The target is transcription antitermination protein NusB: MLKAQLNTKSISRIAAIQTMYQYEDGENDIDIETLLLKLIDFYKNEDIKSDYELDSKSKLKPRPSYNHLKELVKFSHENLEEIDAIIETHLTKEWTLQKMPKLLTATLRVAICEIKYFPETPRKVIINEYTDIASDMLDEGEIGFVNSVLDHYSTKKI

The starting design is a 64-residue minibinder: RMSKRDLVRFARAIWRAAEDIDGDDDDEVDRFVRRIVRPMYDDYFDDGDEDEFEAIIAAAKAPR

Predicted starting complex, target first:
Amino acid sequence: MLKAQLNTKSISRIAAIQTMYQYEDGENDIDIETLLLKLIDFYKNEDIKSDYELDSKSKLKPRPSYNHLKELVKFSHENLEEIDAIIETHLTKEWTLQKMPKLLTATLRVAICEIKYFPETPRKVIINEYTDIASDMLDEGEIGFVNSVLDHYSTKKI
Amino acid sequence: RMSKRDLVRFARAIWRAAEDIDGDDDDEVDRFVRRIVRPMYDDYFDDGDEDEFEAIIAAAKAPR
Repeated sequence: MLKAQLNTKSISRIAAIQTMYQYEDGENDIDIETLLLKLIDFYKNEDIKSDYELDSKSKLKPRPSYNHLKELVKFSHENLEEIDAIIETHLTKEWTLQKMPKLLTATLRVAICEIKYFPETPRKVIINEYTDIASDMLDEGEIGFVNSVLDHYSTKKI
Repeated sequence: RMSKRDLVRFARAIWRAAEDIDGDDDDEVDRFVRRIVRPMYDDYFDDGDEDEFEAIIAAAKAPR
């Protein structure tokens, strides 16, 4: 039960990154709520229940936490200017937000959103989760950048 | 536009996260990943084909 809940949040974080990526990269005249509902529809599984789901080896099917996904997207979108300003404080003068790879940007937006607006989840947990996601999605230098930005932002050493 | 590289990277992340839920049933994880990736592929690649889609799935599942 707890393991399945942790995995659903990981899928929720990935789906939120997908939503933010597609919103910025795709057709700009589609509102984000419409895009999110479309994407949630793809994540839902309308399986016909089979006898195999009743045997001793039946397992929970993969899915996101829909509430967590919706909240991540909502807060990321509503606070996008503030979140982007935070990202920009970690860029060197040779980099701009527009020059950053789109998937890296989407990852940072959602991660910073979760650190800033979801205090119920410990910051260490959030950093570890997004570093793990980044290790699957990003290049080695980008993974290090994600971890550095999130660690620096969350420790308030500045 | 989403690049083919970014789609593979996204598909890999979904595969790894879903794998932890049902680690002994690769067919269920495969169906889940395909269900998510297929519409992303179709929406972003006007001239897509099945061989390219299968290559994306295979790349996402490949060990690093």

All structures and binding effects described here are computed predictions, not experimental findings.

Tighter or looser binding after D22A? Tighter, the prediction says. Asp22, in the binder's first helix, only grazes target Lys59 and Leu60, whereas alanine rests against target Pro62. Binder Glu28 also reaches that proline, and binder Asp20 settles against target Asn7. A small nonpolar side chain probably suits the proline ring better than a carboxylate does. This candidate becomes the running best.

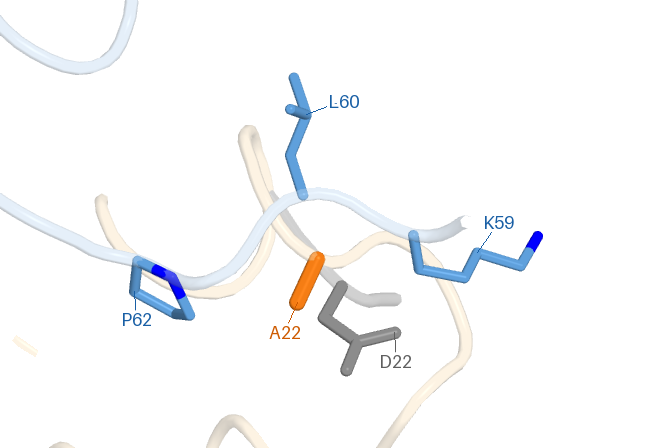
D22A beside target Lys59, Leu60 and Pro62, with the old side chain gray, the new one orange and target residues blue. In every panel, a dashed line is a polar contact in that particular model; the description keeps to bonds found in a majority of the models.

R1D with A17L: keep or toss, binding-wise? Toss; predicted binding worsens sharply. At the binder's N-terminus, Asp1 still hydrogen-bonds through its backbone to target Asp25 but brings a like charge close to it. In the first helix, Leu17 adds target Ser10 to alanine's contact with target Ile11, while binder Asp20 and Ile21 lose target Asn7 and Thr8, respectively. Charge repulsion and a displaced helix could both contribute.

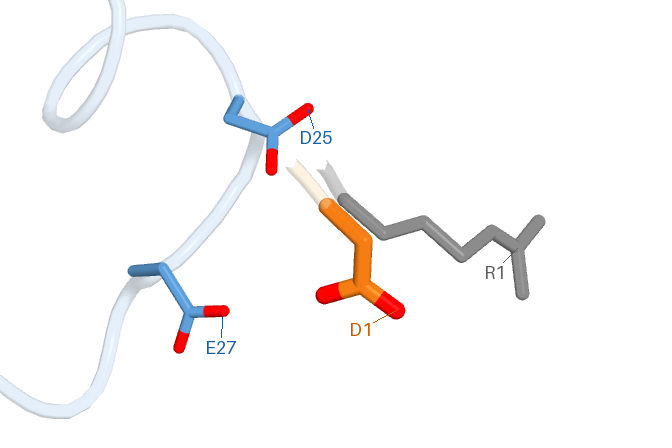
R1D near target Asp25 and Glu27.

Would R9G likely compromise the binder's hold on the target? Unlikely; the hold is predicted to tighten. Arg9, in the first helix, lies against target Leu103 and Met137, hydrogen-bonds to the latter's backbone and forms salt bridges with target Asp139 and Glu142. Glycine merely brushes target Asp136 and Met137, and binder Tyr44 loses its hydrogen bond to target Gln22. These losses do not explain the improvement, but R9G is carried forward.

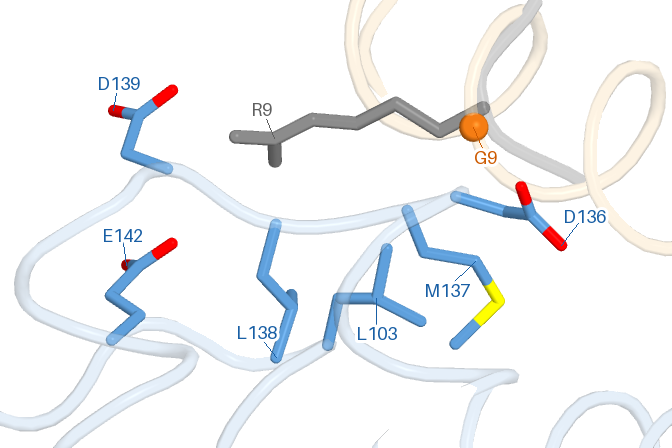
R9G with target Leu103, Asp136, Met137, Asp139 and Glu142.

Is A17L alone likely to be harmful to binding? Yes, it is predicted to be harmful. Leucine extends this first-helix contact from target Ile11 to target Ser10 and Ile14, but binder Asp20 and Ile21 again come away from target Asn7 and Thr8. The branched side chain may wedge the end of the helix off the surface. Ala17 stays.

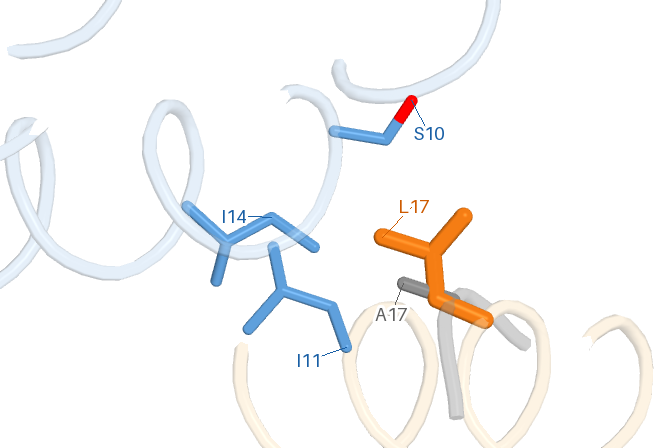
A17L facing target Ser10, Ile11 and Ile14.

For binding to the target, is the F32I variant an upgrade or a downgrade? A large predicted downgrade. Phe32, in the binder's second helix, nestles among target Ile11, Tyr43, Pro62 and Arg63, while isoleucine reaches only the proline. Binder Ala18 and Ala22 lose that proline as well. The broad aromatic ring seems to fill a space that isoleucine cannot, helping to seat both helices, and it is retained.

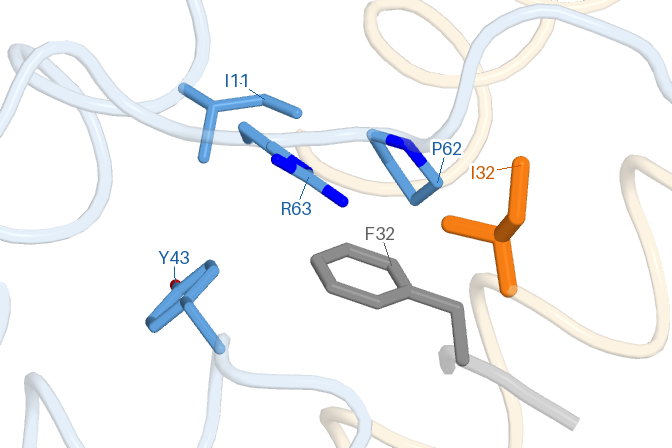
F32I among target Ile11, Tyr43, Pro62 and Arg63.

Tighter or looser binding after R1S with E28T? Tighter, as modelled. The binder's terminal Ser1 keeps the backbone hydrogen bond to target Asp25. In the second helix, Glu28 lies against target Lys61 and Pro62, and threonine keeps only the proline contact. A compact, uncharged side chain may suit that ring, but no new contact explains the gain, and neither mutation can take the credit alone. Both join the running best.

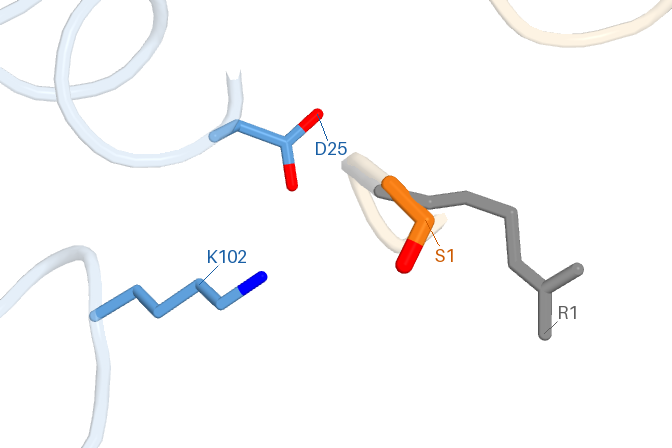
R1S near target Asp25 and Lys102.

D25Y with I36L: keep or toss? Toss; binding is expected to worsen. In the loop between the binder's helices, Tyr25 trades aspartate's contact with target Lys59 for packing and a hydrogen bond with target Lys57. In the second helix, Leu36 touches target Phe42 and Tyr43 as isoleucine does. Although binder Arg16 gains target Asp132, binder Thr28 leaves target Pro62, and binder Arg35 and Arg64 lose hydrogen bonds to the target backbone. Either mutation could be behind this rearrangement.

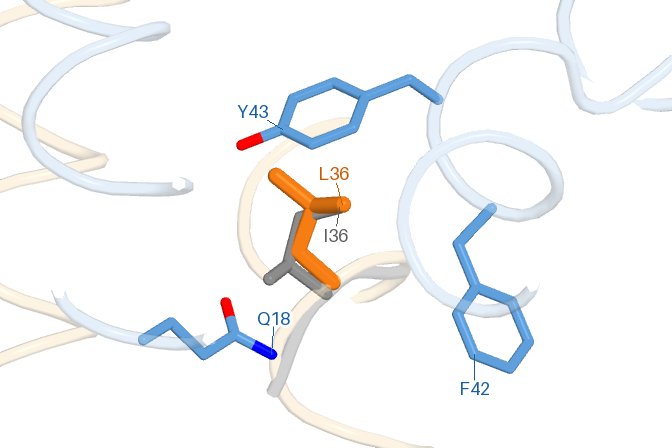
I36L with target Gln18, Phe42 and Tyr43.

Would R31F likely compromise the binder's hold? Unlikely; the computed hold stays about the same. Arg31, in the second helix, only skims target Asp47, and phenylalanine finds no lasting partner. Nearby, binder Arg35 shifts a hydrogen bond along the target backbone and binder Ile36 loses target Phe42. Position 31 appears too peripheral for a ring to help, so the running best is unchanged.

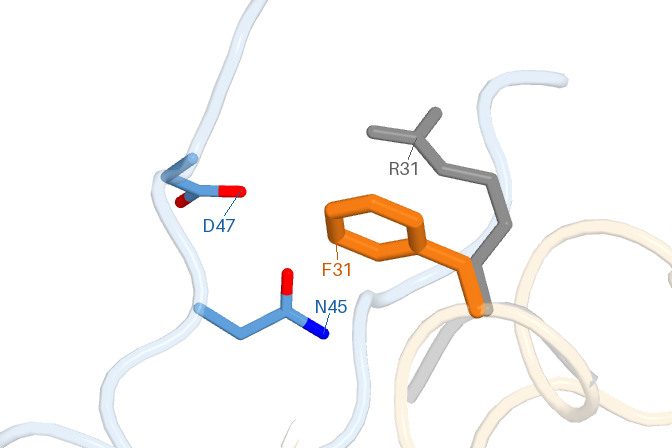
R31F near target Asn45 and Asp47.

Is R64K likely to harm binding? No, it is predicted to be neutral. At the binder's C-terminus, arginine hydrogen-bonds to the backbone of target Ser135, Asp136 and Leu138. Lysine drops the Asp136 bond and keeps the others, suggesting that either positively charged donor can serve these carbonyls. Arg64 remains.

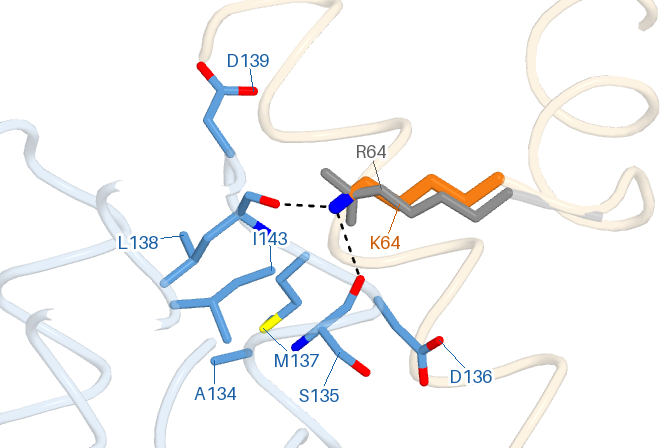
R64K beside target Ser135, Asp136 and Leu138.

For binding, is the M40S variant an upgrade or a downgrade? Neither; it is a sideways move in the prediction. Met40, in the binder's second helix, leans on target Gln18, and serine hydrogen-bonds to it instead. Binder Ser3 also gains a backbone hydrogen bond to target Tyr21. Polar contacts may make up for the lost packing, but the mutation is not adopted.

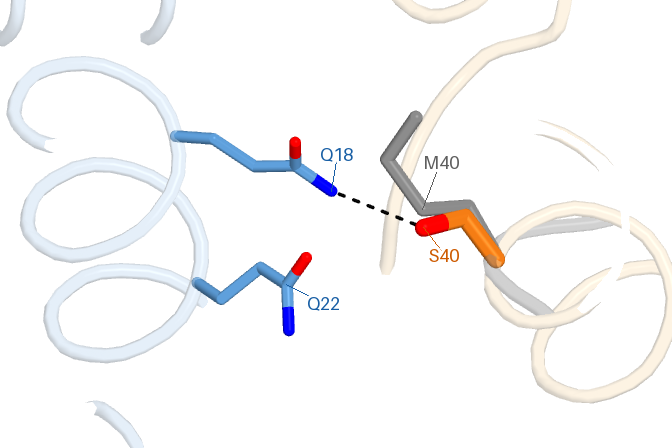
M40S with target Gln18 and Gln22.

Tighter or looser binding after S1H with A22Y? Much looser, by prediction. The binder's terminal His1 keeps the backbone bond to target Asp25, and its first-helix Tyr22 still meets target Pro62. Around them, however, binder Ile21, Thr28 and Phe32 lose target Thr8, Pro62 and Ile11, respectively. Tyrosine may crowd a spot that fits alanine, though its effect cannot be separated from histidine's. Neither is kept.

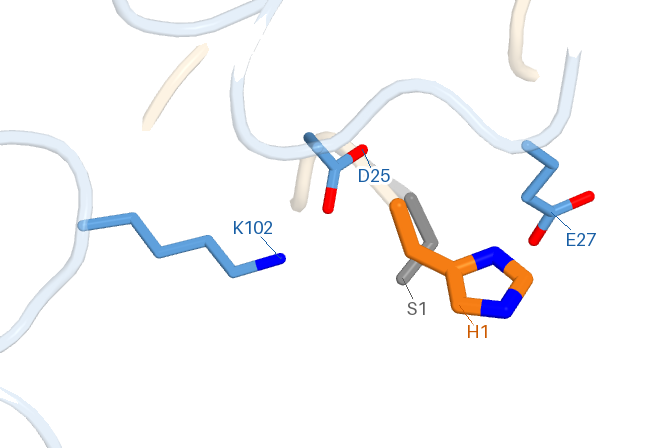
S1H near target Asp25, Glu27 and Lys102.

D25N with R35Y: keep or toss, binding-wise? Toss; modelled binding worsens. In the binder's loop, Asn25 gives up the contact with target Lys59. In the second helix, Arg35 hydrogen-bonds to the backbone of target Phe42 and Tyr43, whereas tyrosine bonds only to Phe42 and lies against it. Binder Asp43 also loses its salt bridge to target Lys38. The added packing may not repay the lost polar contacts, but the blame cannot be assigned to one mutation.

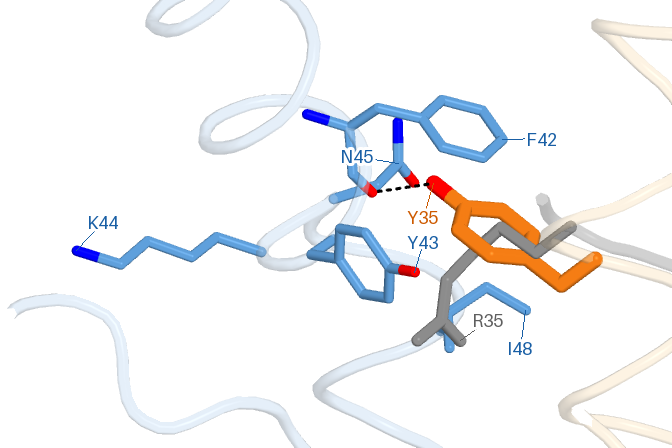
R35Y beside target Phe42, Tyr43 and Asn45.

Would S1R with P39G likely compromise the binder's hold? Yes, a weaker hold is expected. Restoring arginine at the N-terminus preserves the backbone bond to target Asp25. In the second helix, Pro39 sits against target Phe42, which glycine hardly reaches. Removing the proline ring plausibly costs both nonpolar contact and rigidity, although the arginine may contribute too. The running best stands.

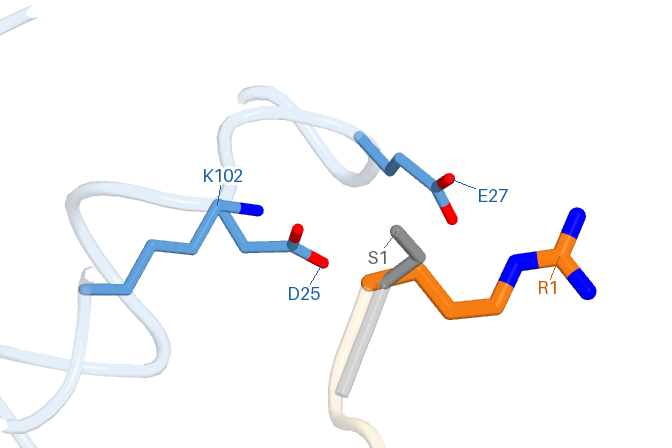
S1R near target Asp25, Glu27 and Lys102.

Is I14K likely to be harmful to binding? No, the predicted effect is neutral. In the binder's first helix, lysine preserves isoleucine's contact with the target's own Ile14 and adds a hydrogen bond to target Gln18, while binder Ile36 loses target Phe42. Lysine's hydrocarbon stem probably stands in for isoleucine while its tip finds a polar partner. The binder keeps Ile14.

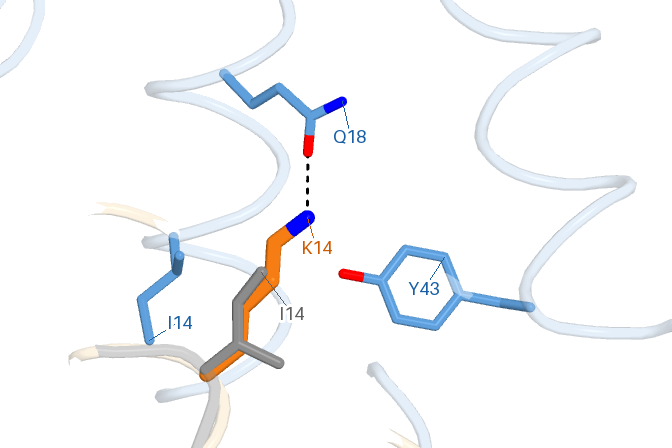
Binder mutation I14K with target Ile14, Gln18 and Tyr43.

For binding, is the candidate with D6F and R12K an upgrade or a downgrade? A predicted downgrade. Both mutations lie in the first helix. Phe6 still touches target Tyr21 and Leu103 but cannot make aspartate's hydrogen bond to the tyrosine. Lys12 stays against target Asp136 without arginine's bond to its backbone. Binder Phe10 also shifts from target Ile17, Tyr21 and Leu103 toward target Ile14. The lost bonds and the shifted ring could each matter, and neither mutation is carried forward.

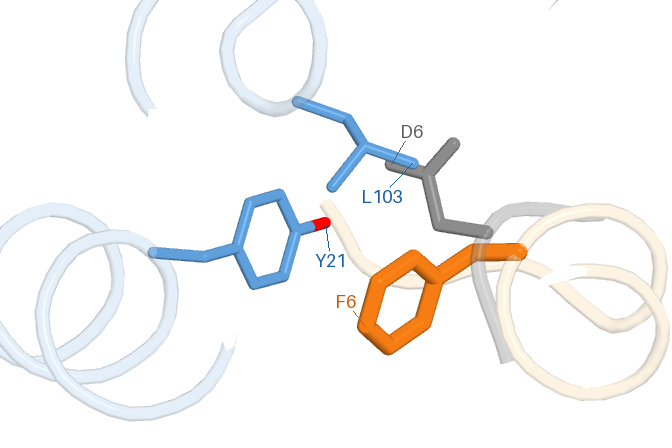
D6F beside target Tyr21 and Leu103.

Tighter or looser binding after A17K? Neither, really, as computed. In the running best, Ala17 of the first helix only lightly meets target Ser10, Ile11 and Ile14. Lysine lies along them and forms salt bridges with target Glu129 and Asp132. Being unbranched, it may thread through where leucine fits poorly, while the cost of ordering and desolvating it could cancel the gain. Alanine stays.

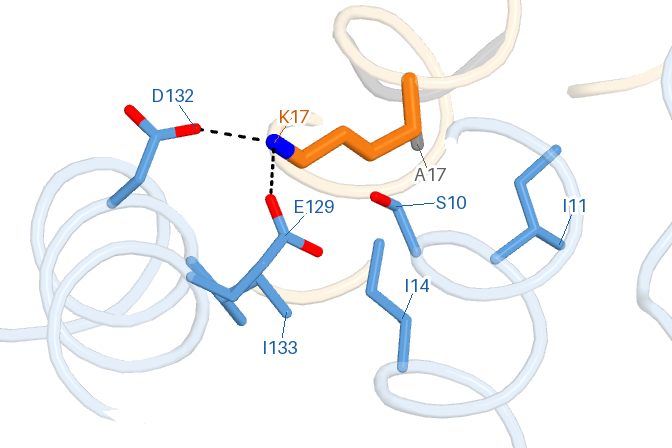
A17K among target Ser10, Ile11, Ile14, Glu129 and Asp132.

The best design overall carries R1S, R9G, D22A and E28T. It is predicted to bind far better than the starting design, with a confidently modelled interface.

Its sequence is: SMSKRDLVGFARAIWRAAEDIAGDDDDTVDRFVRRIVRPMYDDYFDDGDEDEFEAIIAAAKAPR

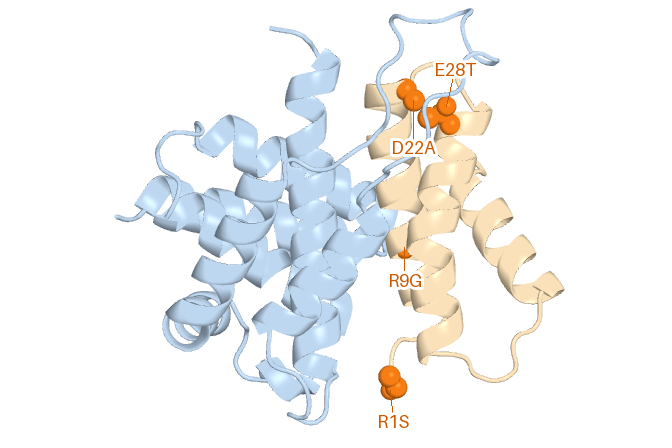
The final complex, with the target pale blue, the binder pale orange and side chains that differ from the start as orange spheres.

Against NusB, the predictions favor a binder whose two helices fit closely around target Ile11, Tyr43 and Pro62. That means an aromatic ring at binder position 32, a small nonpolar residue at 22, and Asp20 and Ile21 seated against target Asn7 and Thr8. Glycine is preferred to arginine at binder position 9, for reasons the contacts leave open, and Ser1 and Thr28 help as a pair.

Elsewhere, the modelled interface rests on binder Phe10 against target Ile17, Tyr21 and Leu103, and on binder Ile36 and Pro39 against target Phe42. Hydrogen bonds from binder Asp6, Arg12 and Arg35 also look worth preserving, though none of these residues is tested alone. Binder positions 14, 31, 40 and 64 tolerate the substitutions tried, as 17 tolerates lysine, without gain.

The predictions disfavor leucine at binder position 17 and isoleucine at 32. Less certainly, because the mutations come paired, they disfavor a bulky ring at 22, glycine at 39 and a negative charge beside target Asp25. Above all, they favor keeping both helices seated over adding a local contact that pulls neighboring residues off the target.